The chemical problem at this site was how to cover a mostly helical surface on which acidic side chains sat right among aromatic and aliphatic ones. Burying nonpolar surface is generally favorable, but a carboxylate that loses its water needs another polar partner. The target was a plasmid stabilization protein from Bacteroidota, and the binder was a 126-residue nanobody.

Target sequence: MGKKIIWSSNALEQLEDIHFYILFESKSIQVADKVVDKIFDSTEILKSKPEIYKLDPKKDNNDGSFRVYFVYDYMISYRITPENIQILRIRHTSRKPKNF

Starting nanobody: EVQLVESGGGLVQPGGSLRLSCAASGFTFSSYFMSWVRQAPGKGLEWIGRIWFDGDTNYNPSLKSLVTISRDNSKNTLYLQMNSLRAEDTATYYCARFGIPAGGSSTSERSNPLYWGQGTTVTVSS

Predicted complex (target, then binder):
Amino acid sequence: MGKKIIWSSNALEQLEDIHFYILFESKSIQVADKVVDKIFDSTEILKSKPEIYKLDPKKDNNDGSFRVYFVYDYMISYRITPENIQILRIRHTSRKPKNF
Amino acid sequence: EVQLVESGGGLVQPGGSLRLSCAASGFTFSSYFMSWVRQAPGKGLEWIGRIWFDGDTNYNPSLKSLVTISRDNSKNTLYLQMNSLRAEDTATYYCARFGIPAGGSSTSERSNPLYWGQGTTVTVSS
């Protein structure tokens, strides 16, 4: 059995922020839904291949559990634990974060 | 099935106050953060704020002084208190649930990232 995906409160908040940001900018719920669905669905591979993506280069004392990857212009940070994959944060690579 | 039903809208005079309610059913209410959004006639959606299952809130900075979001997990009910209402606050108000529960899987019954209700209309007029 693969590991369970657990979304942190921070990551869920960031994902909703992304959805509303895109909705406001594009005037299209369909565009906003598509982006969020792509980010959400991107985590599925981590259940079976948790080490597929590179180590987070900005994490001090990284024991190999902190990793990052990209979907569109969004960087997804996650952590591998014995039982779970924890989605830690989602940030746009070119926008200044308000909550970070 | 997920249902969100807003109520408490109506006609109110400028400067007045109003409390909106959102009755939730068909899901574990206490596992989700909840949000309020609104849409004025002929305008786009505007995010009002959100409340976590433990009561922590985030607000649209432009509305923060005018609104208060609260929830009662024992009654599966979300609230929006609005004060000092202005004509520009005339809108349909929606409660919304994001499609991912805290600590949960992404796969259950997802058709949209957000569920929202039919809305309740607030009219601020002399």
């Amino acid at each position: 059995m693969g590991k369970k995906i657990i979304w942190s409160s921070n990551a869920l908040e960031q994902l909703e922020d992304i959805h509303f940001y895109i909705l406001f900018e594009s005037k299209s719920i369909q565009v906003a839904d598509k982006v969020v669905d792509k980010i959400f669905d991107s985590t599925e591979i981590l259940k079976s291949k948790p080490e597929i993506y590179k180590l987070d280069p900005k994490k001090d004392n990284n024991d190999g559990s902190f990793r990052v990857y990209f979907v569109y212009d969004y960087m997804i940070s996650y952590r591998i634990t014995p039982e779970n994959i924890q989605i830690l944060r989602i940030r746009h690579t070119s926008r200044k974060p308000k909550n970070f | 099935e997920v249902q969100l039903v807003e109520s408490g809208g109506g006609l109110v005079q400028p400067g007045g106050s109003l409390r909106l309610s959102c009755a939730a059913s068909g899901f574990t209410f206490s596992s989700y953060f909840m949000s309020w959004v609104r849409q004025a006639p002929g305008k786009g959606l505007e995010w009002i704020g959100r409340i976590w299952f433990d009561g922590d809130t985030n607000y649209n900075p432009s509305l923060k002084s005018l609104v208060t979001i609260s929830r009662d997990n024992s009654k599966n009910t979300l609230y929006l208190q609005m004060n000092s209402l202005r004509a520009e606050d005339t809108a349909t108000y929606y409660c919304a649930r994001f499609g991912i529960p805290a600590g949960g899987s992404s796969t259950s019954e997802r058709s949209n990232p957000l569920y929202w209700g039919q809305g309740t209309t607030v009219t601020v007029s002399s």

The structures and binding effects described here all came from prediction, not from measurement. Numbering runs sequentially along each chain and does not follow an antibody scheme. Every mutation was made in the binder, on the best sequence so far, which I call the working design.

The first mutant changed tryptophan 52 to lysine, asparagine 112 to serine and proline 113 to phenylalanine, and its predicted affinity was higher than that of the starting design. In CDR2, Lys52 replaced a hydrogen bond to target Glu13 with a salt bridge. In CDR3, Ser112 and the backbone of Phe113 hydrogen-bonded to target Asp33, while Phe113 kept proline's packing against target Asp33, Val36 and Asp37 and also reached Phe40. Charge pairing and wider nonpolar coverage could both have helped, though no mutation was tested alone. All three entered the working design.

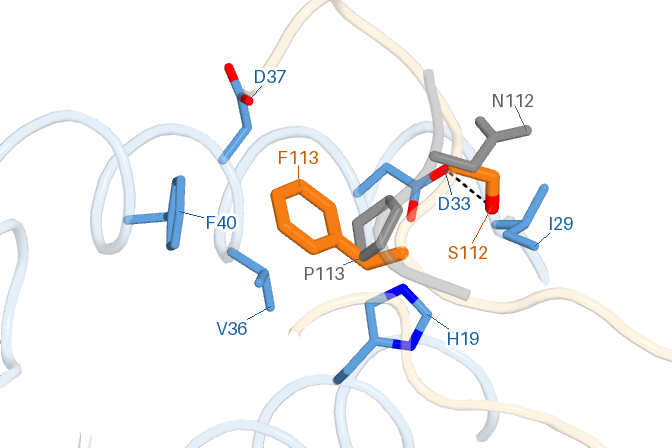
Proline 113 to phenylalanine and asparagine 112 to serine, with old side chains in gray, new ones in orange, and target residues including Asp33, Val36, Asp37 and Phe40 in blue. These views use one predicted model apiece and draw its polar contacts as dashes; only those that persist from model to model count as bonds in the text.

With arginine 50 to lysine, phenylalanine 53 to isoleucine and arginine 110 to glutamate, predicted affinity went down sharply. No reliable complex emerged, leaving only the old contacts to reason from. Binder Arg50 had paired with target Glu16 and Asp17, binder Phe53 had touched target Leu12, and binder Arg110 had paired with target Asp37 and Asp41. A glutamate facing those last acids was a plausible source of repulsion.

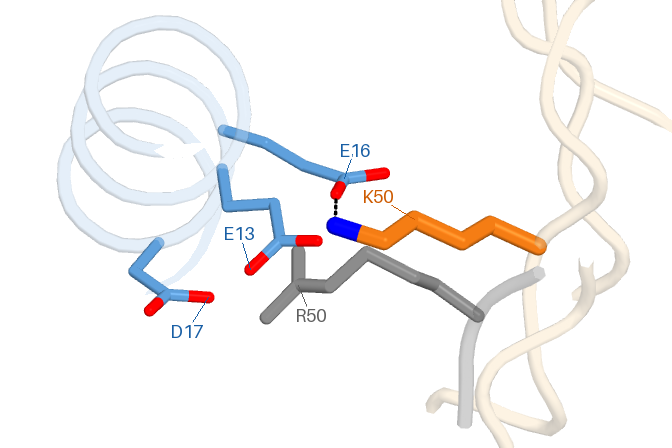
Arginine 50 to lysine, beside target Glu13, Glu16 and Asp17.

Changing phenylalanine 33 to glutamate and serine 105 to threonine rendered the nanobody a far weaker binder in the prediction, with no dependable placement. Phe33, in CDR1, had rested against target Ser9, Leu12 and Glu13, whereas Ser105, in CDR3, only grazed target Phe40. Trading a ring for a negative charge near an acid looked like the likelier problem.

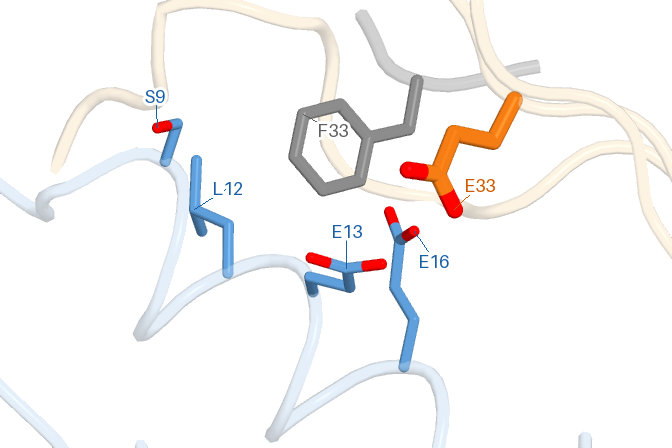
Phenylalanine 33 to glutamate, with target Ser9, Leu12, Glu13 and Glu16.

Introducing phenylalanine 98 to tyrosine, glycine 103 to aspartate and glycine 104 to leucine into CDR3 lowered the computed affinity. Tyr98 kept the packing against target Leu15, Glu16 and His19 and added a hydrogen bond to the Leu15 backbone. Asp103 found no stable partner, and Leu104 met target Phe40 while binder Phe113 lost it. Replacing two flexible glycines may have cost more than the new contacts returned.

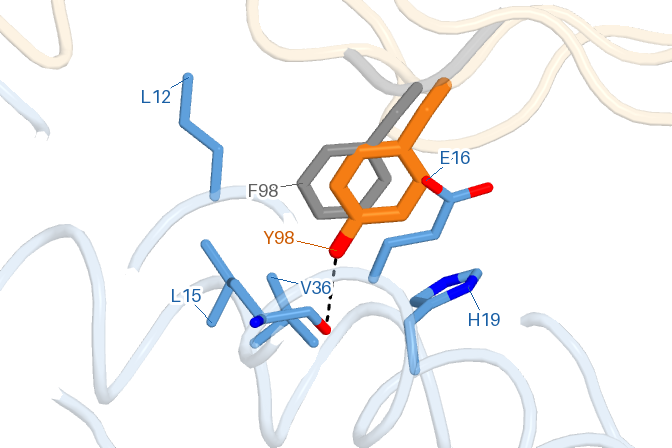
Phenylalanine 98 to tyrosine, among target Leu12, Leu15, Glu16, His19 and Val36.

The serine 105 to glycine mutant was expected to bind about as well as the working design. Either residue only brushed target Phe40, suggesting that the serine hydroxyl contributed little. The mutation was not kept.

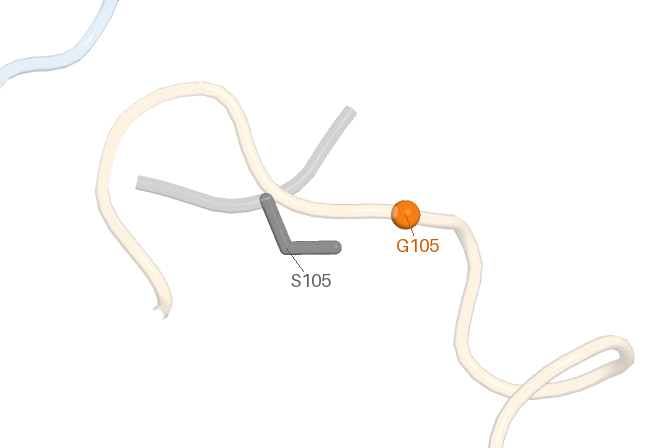
Serine 105 to glycine, with the old binder overlaid on the new pose and no target residue near enough to draw.

For phenylalanine 33 to leucine alone, modelled affinity was lower. Leucine held on to target Leu12 but did not reach Ser9 or Glu13. Being hydrophobic was apparently not enough here, and the broad aromatic ring seemed to span this stretch of helix better.

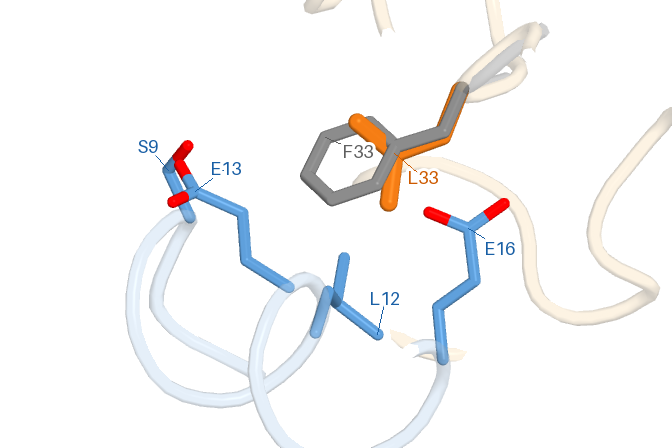
Phenylalanine 33 to leucine, near target Ser9, Leu12, Glu13 and Glu16.

Predicted affinity for the mutant with arginine 50 to histidine and serine 105 to asparagine went down. His50 lay against target Glu13 and Glu16 and hydrogen-bonded to the latter, but arginine's salt bridges to Glu16 and Asp17 were gone. Binder Asn105 stayed peripheral. A shorter, mostly neutral histidine was probably a poorer partner for the clustered acids.

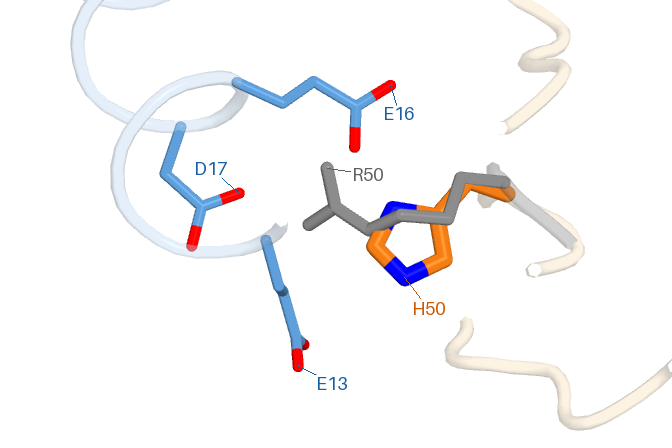
Arginine 50 to histidine, with target Glu13, Glu16 and Asp17.

Together, asparagine 58 to lysine, glycine 104 to phenylalanine and phenylalanine 113 to tyrosine made predicted binding much weaker. The complex was too uncertain to interpret. Binder Asn58 and Gly104 had hardly engaged the target, while Phe113 had sat against target Asp33, Val36, Asp37 and Phe40. An added hydroxyl there, or a bulky ring in place of glycine, might have disturbed CDR3.

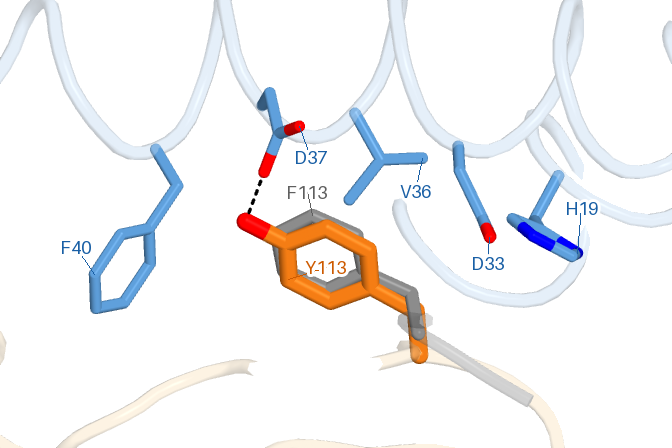
Phenylalanine 113 to tyrosine, with target His19, Asp33, Val36, Asp37 and Phe40.

Introducing serine 35 to isoleucine, isoleucine 100 to leucine and glycine 104 to asparagine reduced the expected affinity. In CDR1, Ile35 gave up serine's hydrogen bond to target Glu16 and its contact with Phe20. In CDR3, Leu100 kept target Phe40 but lost Leu12, and Asn104 remained marginal. Binder Phe113 also lost its backbone hydrogen bond to target Asp33, so several small losses may have added up.

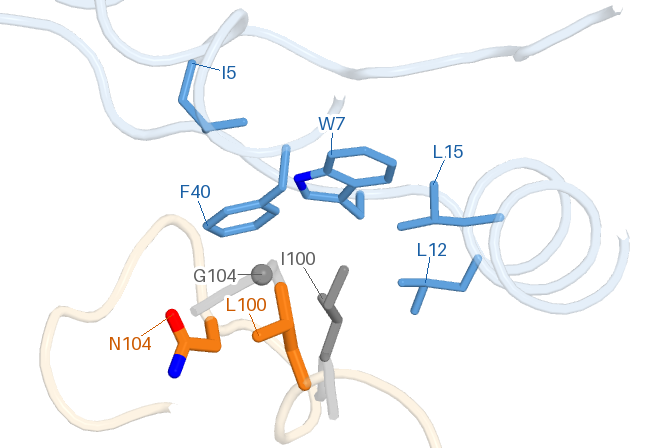
Isoleucine 100 to leucine and glycine 104 to asparagine, near target Trp7, Leu12 and Phe40.

The mutant combining phenylalanine 33 to histidine, glycine 103 to phenylalanine and phenylalanine 113 to glutamate was predicted to bind less avidly. His33 touched target Glu16 instead of Ser9, Leu12 and Glu13, and binder Phe103 only skimmed target Leu12. Glu113 surrendered the ring's packing and the backbone hydrogen bond, as might be expected of an acid placed beside target Asp33 and Asp37. Gains elsewhere, including a salt bridge from binder Arg50 to target Glu13, evidently did not compensate.

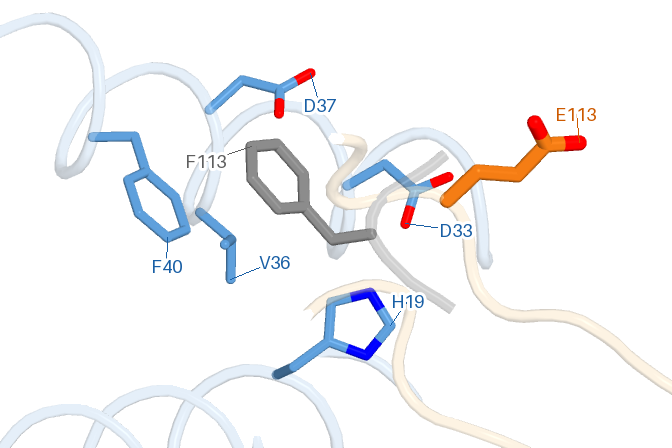
Phenylalanine 113 to glutamate, beside target Asp33, Val36, Asp37 and Phe40.

With isoleucine 100 to methionine, proline 101 to methionine and leucine 114 to arginine, computed affinity was lower, and the binding geometry was unresolved. Binder Ile100 had contacted target Leu12 and Phe40, and binder Leu114 had covered target His19 and Phe20. Pro101 made little contact but may have stiffened CDR3. Either a looser loop or a partly buried arginine could have been responsible.

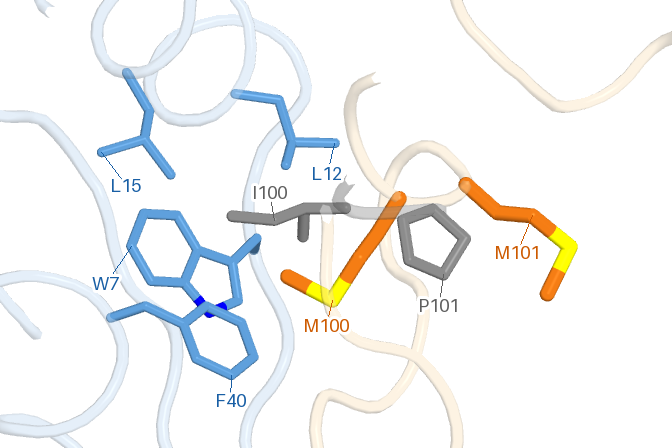
Isoleucine 100 to methionine and proline 101 to methionine, with target Trp7, Leu12, Leu15 and Phe40.

Predicted affinity for serine 35 to lysine plus phenylalanine 113 to proline fell steeply, and no trustworthy pose remained. Restoring proline removed the ring that had reached target Phe40, although the starting design had formed an interface with proline there. The long lysine was therefore also suspect: despite its complementary charge, it may not have fitted where serine had bonded to target Glu16.

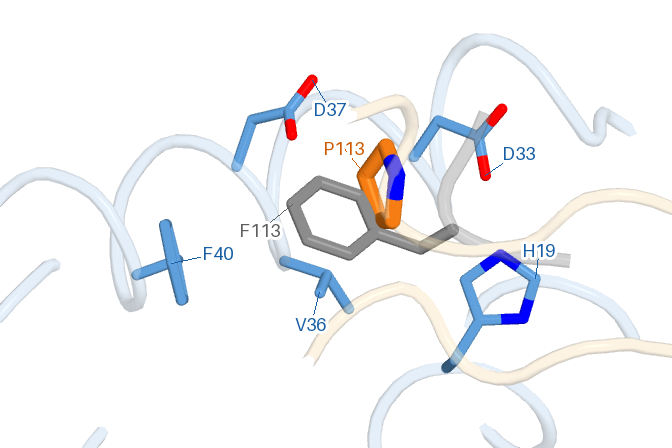
Phenylalanine 113 to proline, near target Asp33, Val36, Asp37 and Phe40.

Changing phenylalanine 98 to arginine and alanine 102 to phenylalanine left a far less potent binder in the model, and one that could not be placed with confidence. Binder Phe98 had lain against target Leu15, Glu16 and His19, while Ala102 had no lasting partner. A nearby acid perhaps could not repay the loss of aromatic packing, though the added bulk at binder position 102 may also have mattered.

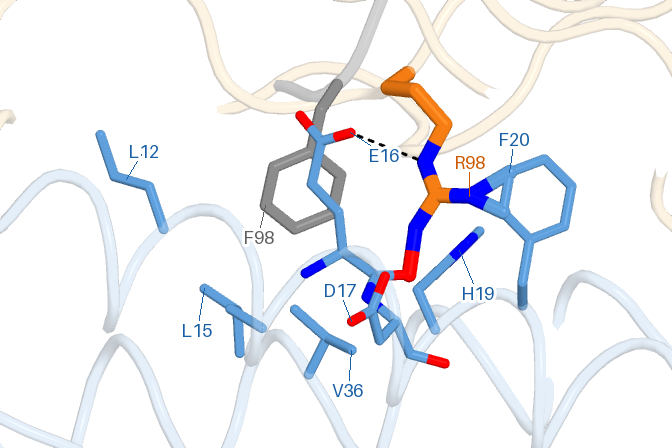
Phenylalanine 98 to arginine, among target residues including Leu15, Glu16 and His19.

Introducing phenylalanine 33 to lysine by itself lowered the predicted affinity. Lysine formed salt bridges with target Glu13, Glu16 and Asp17, but the ring's packing disappeared and the binder shifted. Target Glu16 lost its hydrogen bond from binder Ser35 and its salt bridge from Arg50, and binder Phe53 left target Leu12. The new charge seemed to compete for acids that already had partners.

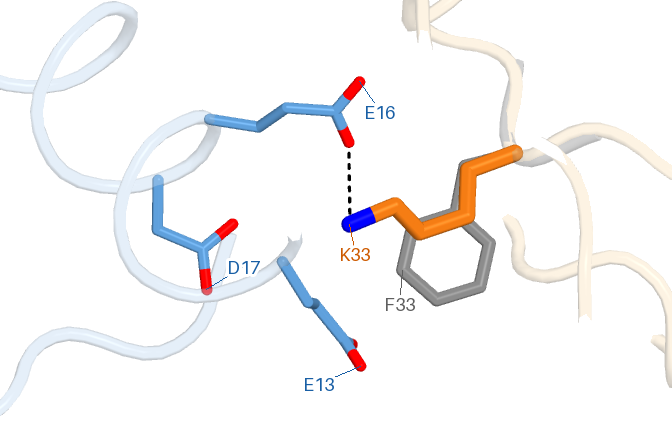
Phenylalanine 33 to lysine, with the old binder overlaid on the new pose beside target Glu13, Glu16 and Asp17.

The mutant with asparagine 58 to arginine and glycine 104 to tyrosine was expected to bind less tightly. In CDR2, Arg58 turned a glancing contact into salt bridges with target Glu13 and Asp17, while binder Tyr104 merely brushed the target strand around Trp7. Binder Phe53 lost target Leu12, and the Phe113 backbone lost its bond to target Asp33. Those losses may have outweighed the added charge pairs.

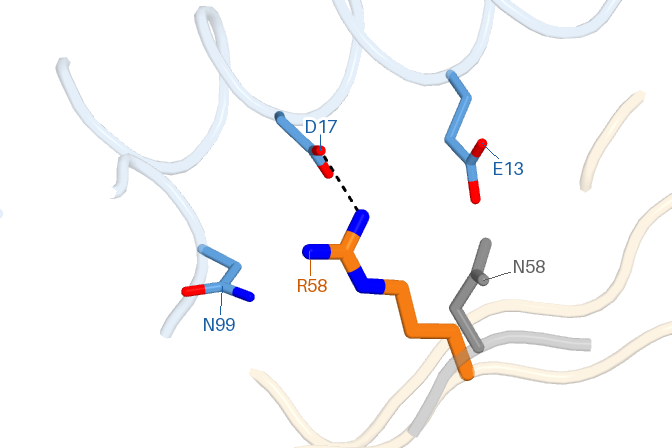
Asparagine 58 to arginine, with target Glu13, Asp17 and Asn99.

For leucine 114 to histidine, predicted affinity was higher. This CDR3 histidine preserved leucine's packing against target His19 and Phe20, extended it to Glu16, and hydrogen-bonded to Glu16 and His19. An imidazole offers both a flat face and polar nitrogens, which probably suited this mixed patch. Elsewhere, binder Gly103 gained a backbone-to-backbone hydrogen bond with target Trp7, and binder Phe98 and Phe113 reached target Leu12 and His19, respectively. His114 joined the working design.

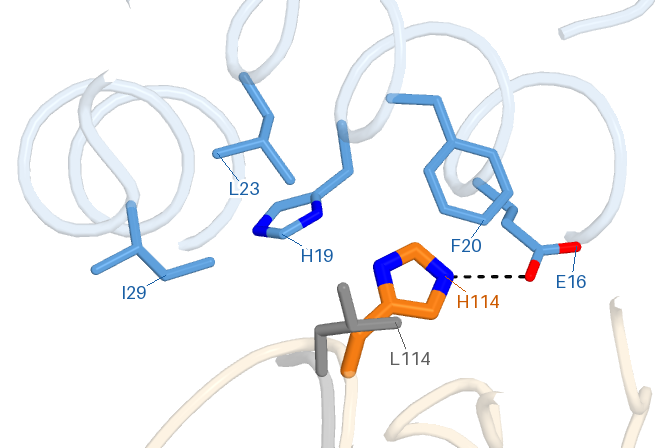
Leucine 114 to histidine, among target Glu16, His19, Phe20, Leu23 and Ile29.

With phenylalanine 53 to aspartate and aspartate 56 to serine, computed affinity went up. Neither new CDR2 residue held a steady contact, and the old ring's packing against target Leu12 was lost. Binder Lys52 gained a hydrogen bond to target Ser9, and framework Val37 reached target Phe24. The contacts at the mutated positions did not explain the gain, which may have been indirect. Both mutations were carried forward.

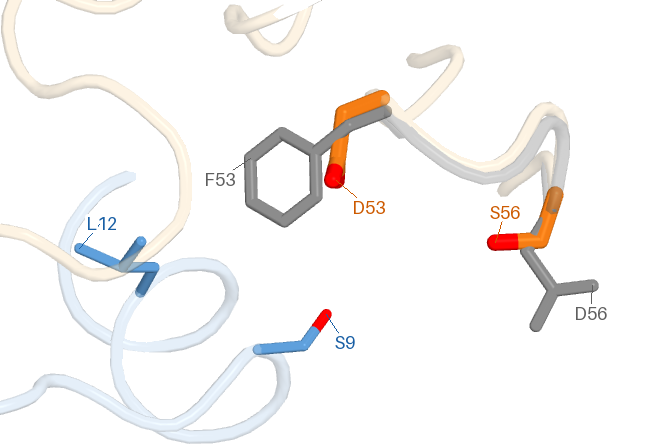
Phenylalanine 53 to aspartate and aspartate 56 to serine, with target Ser9 and Leu12.

Changing lysine 52 to asparagine and histidine 114 to phenylalanine rendered predicted binding far weaker. Asn52 hydrogen-bonded to target Glu13 but lacked lysine's salt bridge and its bond to target Ser9. Phe114 covered the same target residues as histidine without the hydrogen bonds to Glu16 and His19. Much of the packing survived, so the missing polar interactions were the likely cause, though the two positions could not be separated.

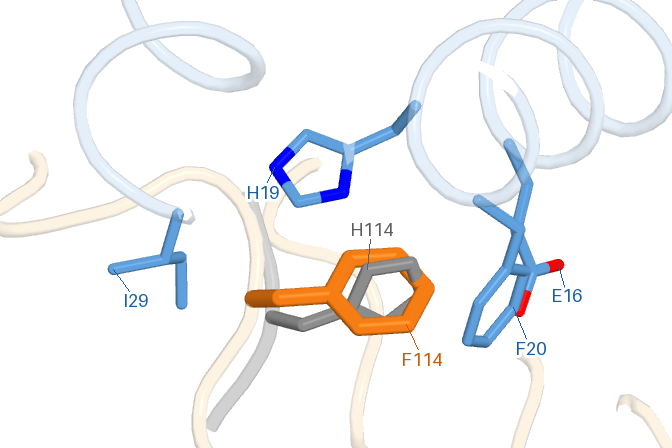
Histidine 114 to phenylalanine, beside target Glu16, His19, Phe20 and Ile29.

Introducing lysine 52 to tryptophan and asparagine 58 to serine lowered the modelled affinity. The restored tryptophan lay across target Ser9, Leu12 and Glu13, offering Glu13 a hydrogen bond in place of the salt bridge. Binder Phe33 lost target Glu13, and binder Phe98 lost target Leu12. Since binder position 58 stayed marginal, the result suggested, without proving, that charge served position 52 better than bulk.

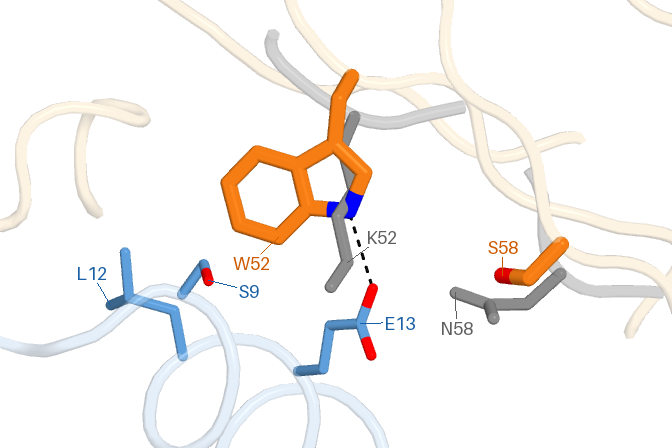
Lysine 52 to tryptophan and asparagine 58 to serine, near target Ser9, Leu12 and Glu13.

The best design overall carried tryptophan 52 to lysine, phenylalanine 53 to aspartate, aspartate 56 to serine, asparagine 112 to serine, proline 113 to phenylalanine and leucine 114 to histidine. It was predicted to bind far better than the starting nanobody, with a confidently modelled interface.

Final nanobody: EVQLVESGGGLVQPGGSLRLSCAASGFTFSSYFMSWVRQAPGKGLEWIGRIKDDGSTNYNPSLKSLVTISRDNSKNTLYLQMNSLRAEDTATYYCARFGIPAGGSSTSERSSFHYWGQGTTVTVSS

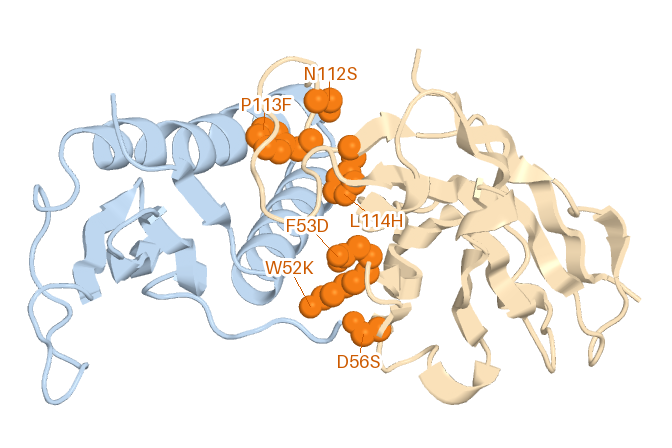
The whole final complex, with the target in pale blue, the binder in pale orange and the side chains that differ from the start as orange spheres.

For this target, the predictions favored well-placed polar partners for the acids. That meant positive side chains at binder Arg50 and Lys52, facing the target's Glu13, Glu16 and Asp17 cluster, and at binder Arg110, facing target Asp37. Small hydroxyl residues, binder Ser35 and Ser112, served target Glu16 and Asp33. The clearest single gain was binder His114, which could both pack and hydrogen-bond around target Glu16, His19 and Phe20.

Between those polar contacts, the predictions favored phenylalanines at binder positions 33, 98 and 113, with Ile100 spanning target Leu12 and Phe40, although only position 33 among these was tested alone. Framework Val37, Leu45, Trp47 and Trp116 covered the target's Phe20, Leu23 and Phe24 patch and were never varied. The changes to avoid were acids facing the target's acids, charges in place of those three phenylalanines and, on the evidence of combined mutants only, larger residues at binder Ser35, Gly103 or Gly104. Extra salt bridges did not improve predicted binding when existing packing and hydrogen bonds were lost along the way.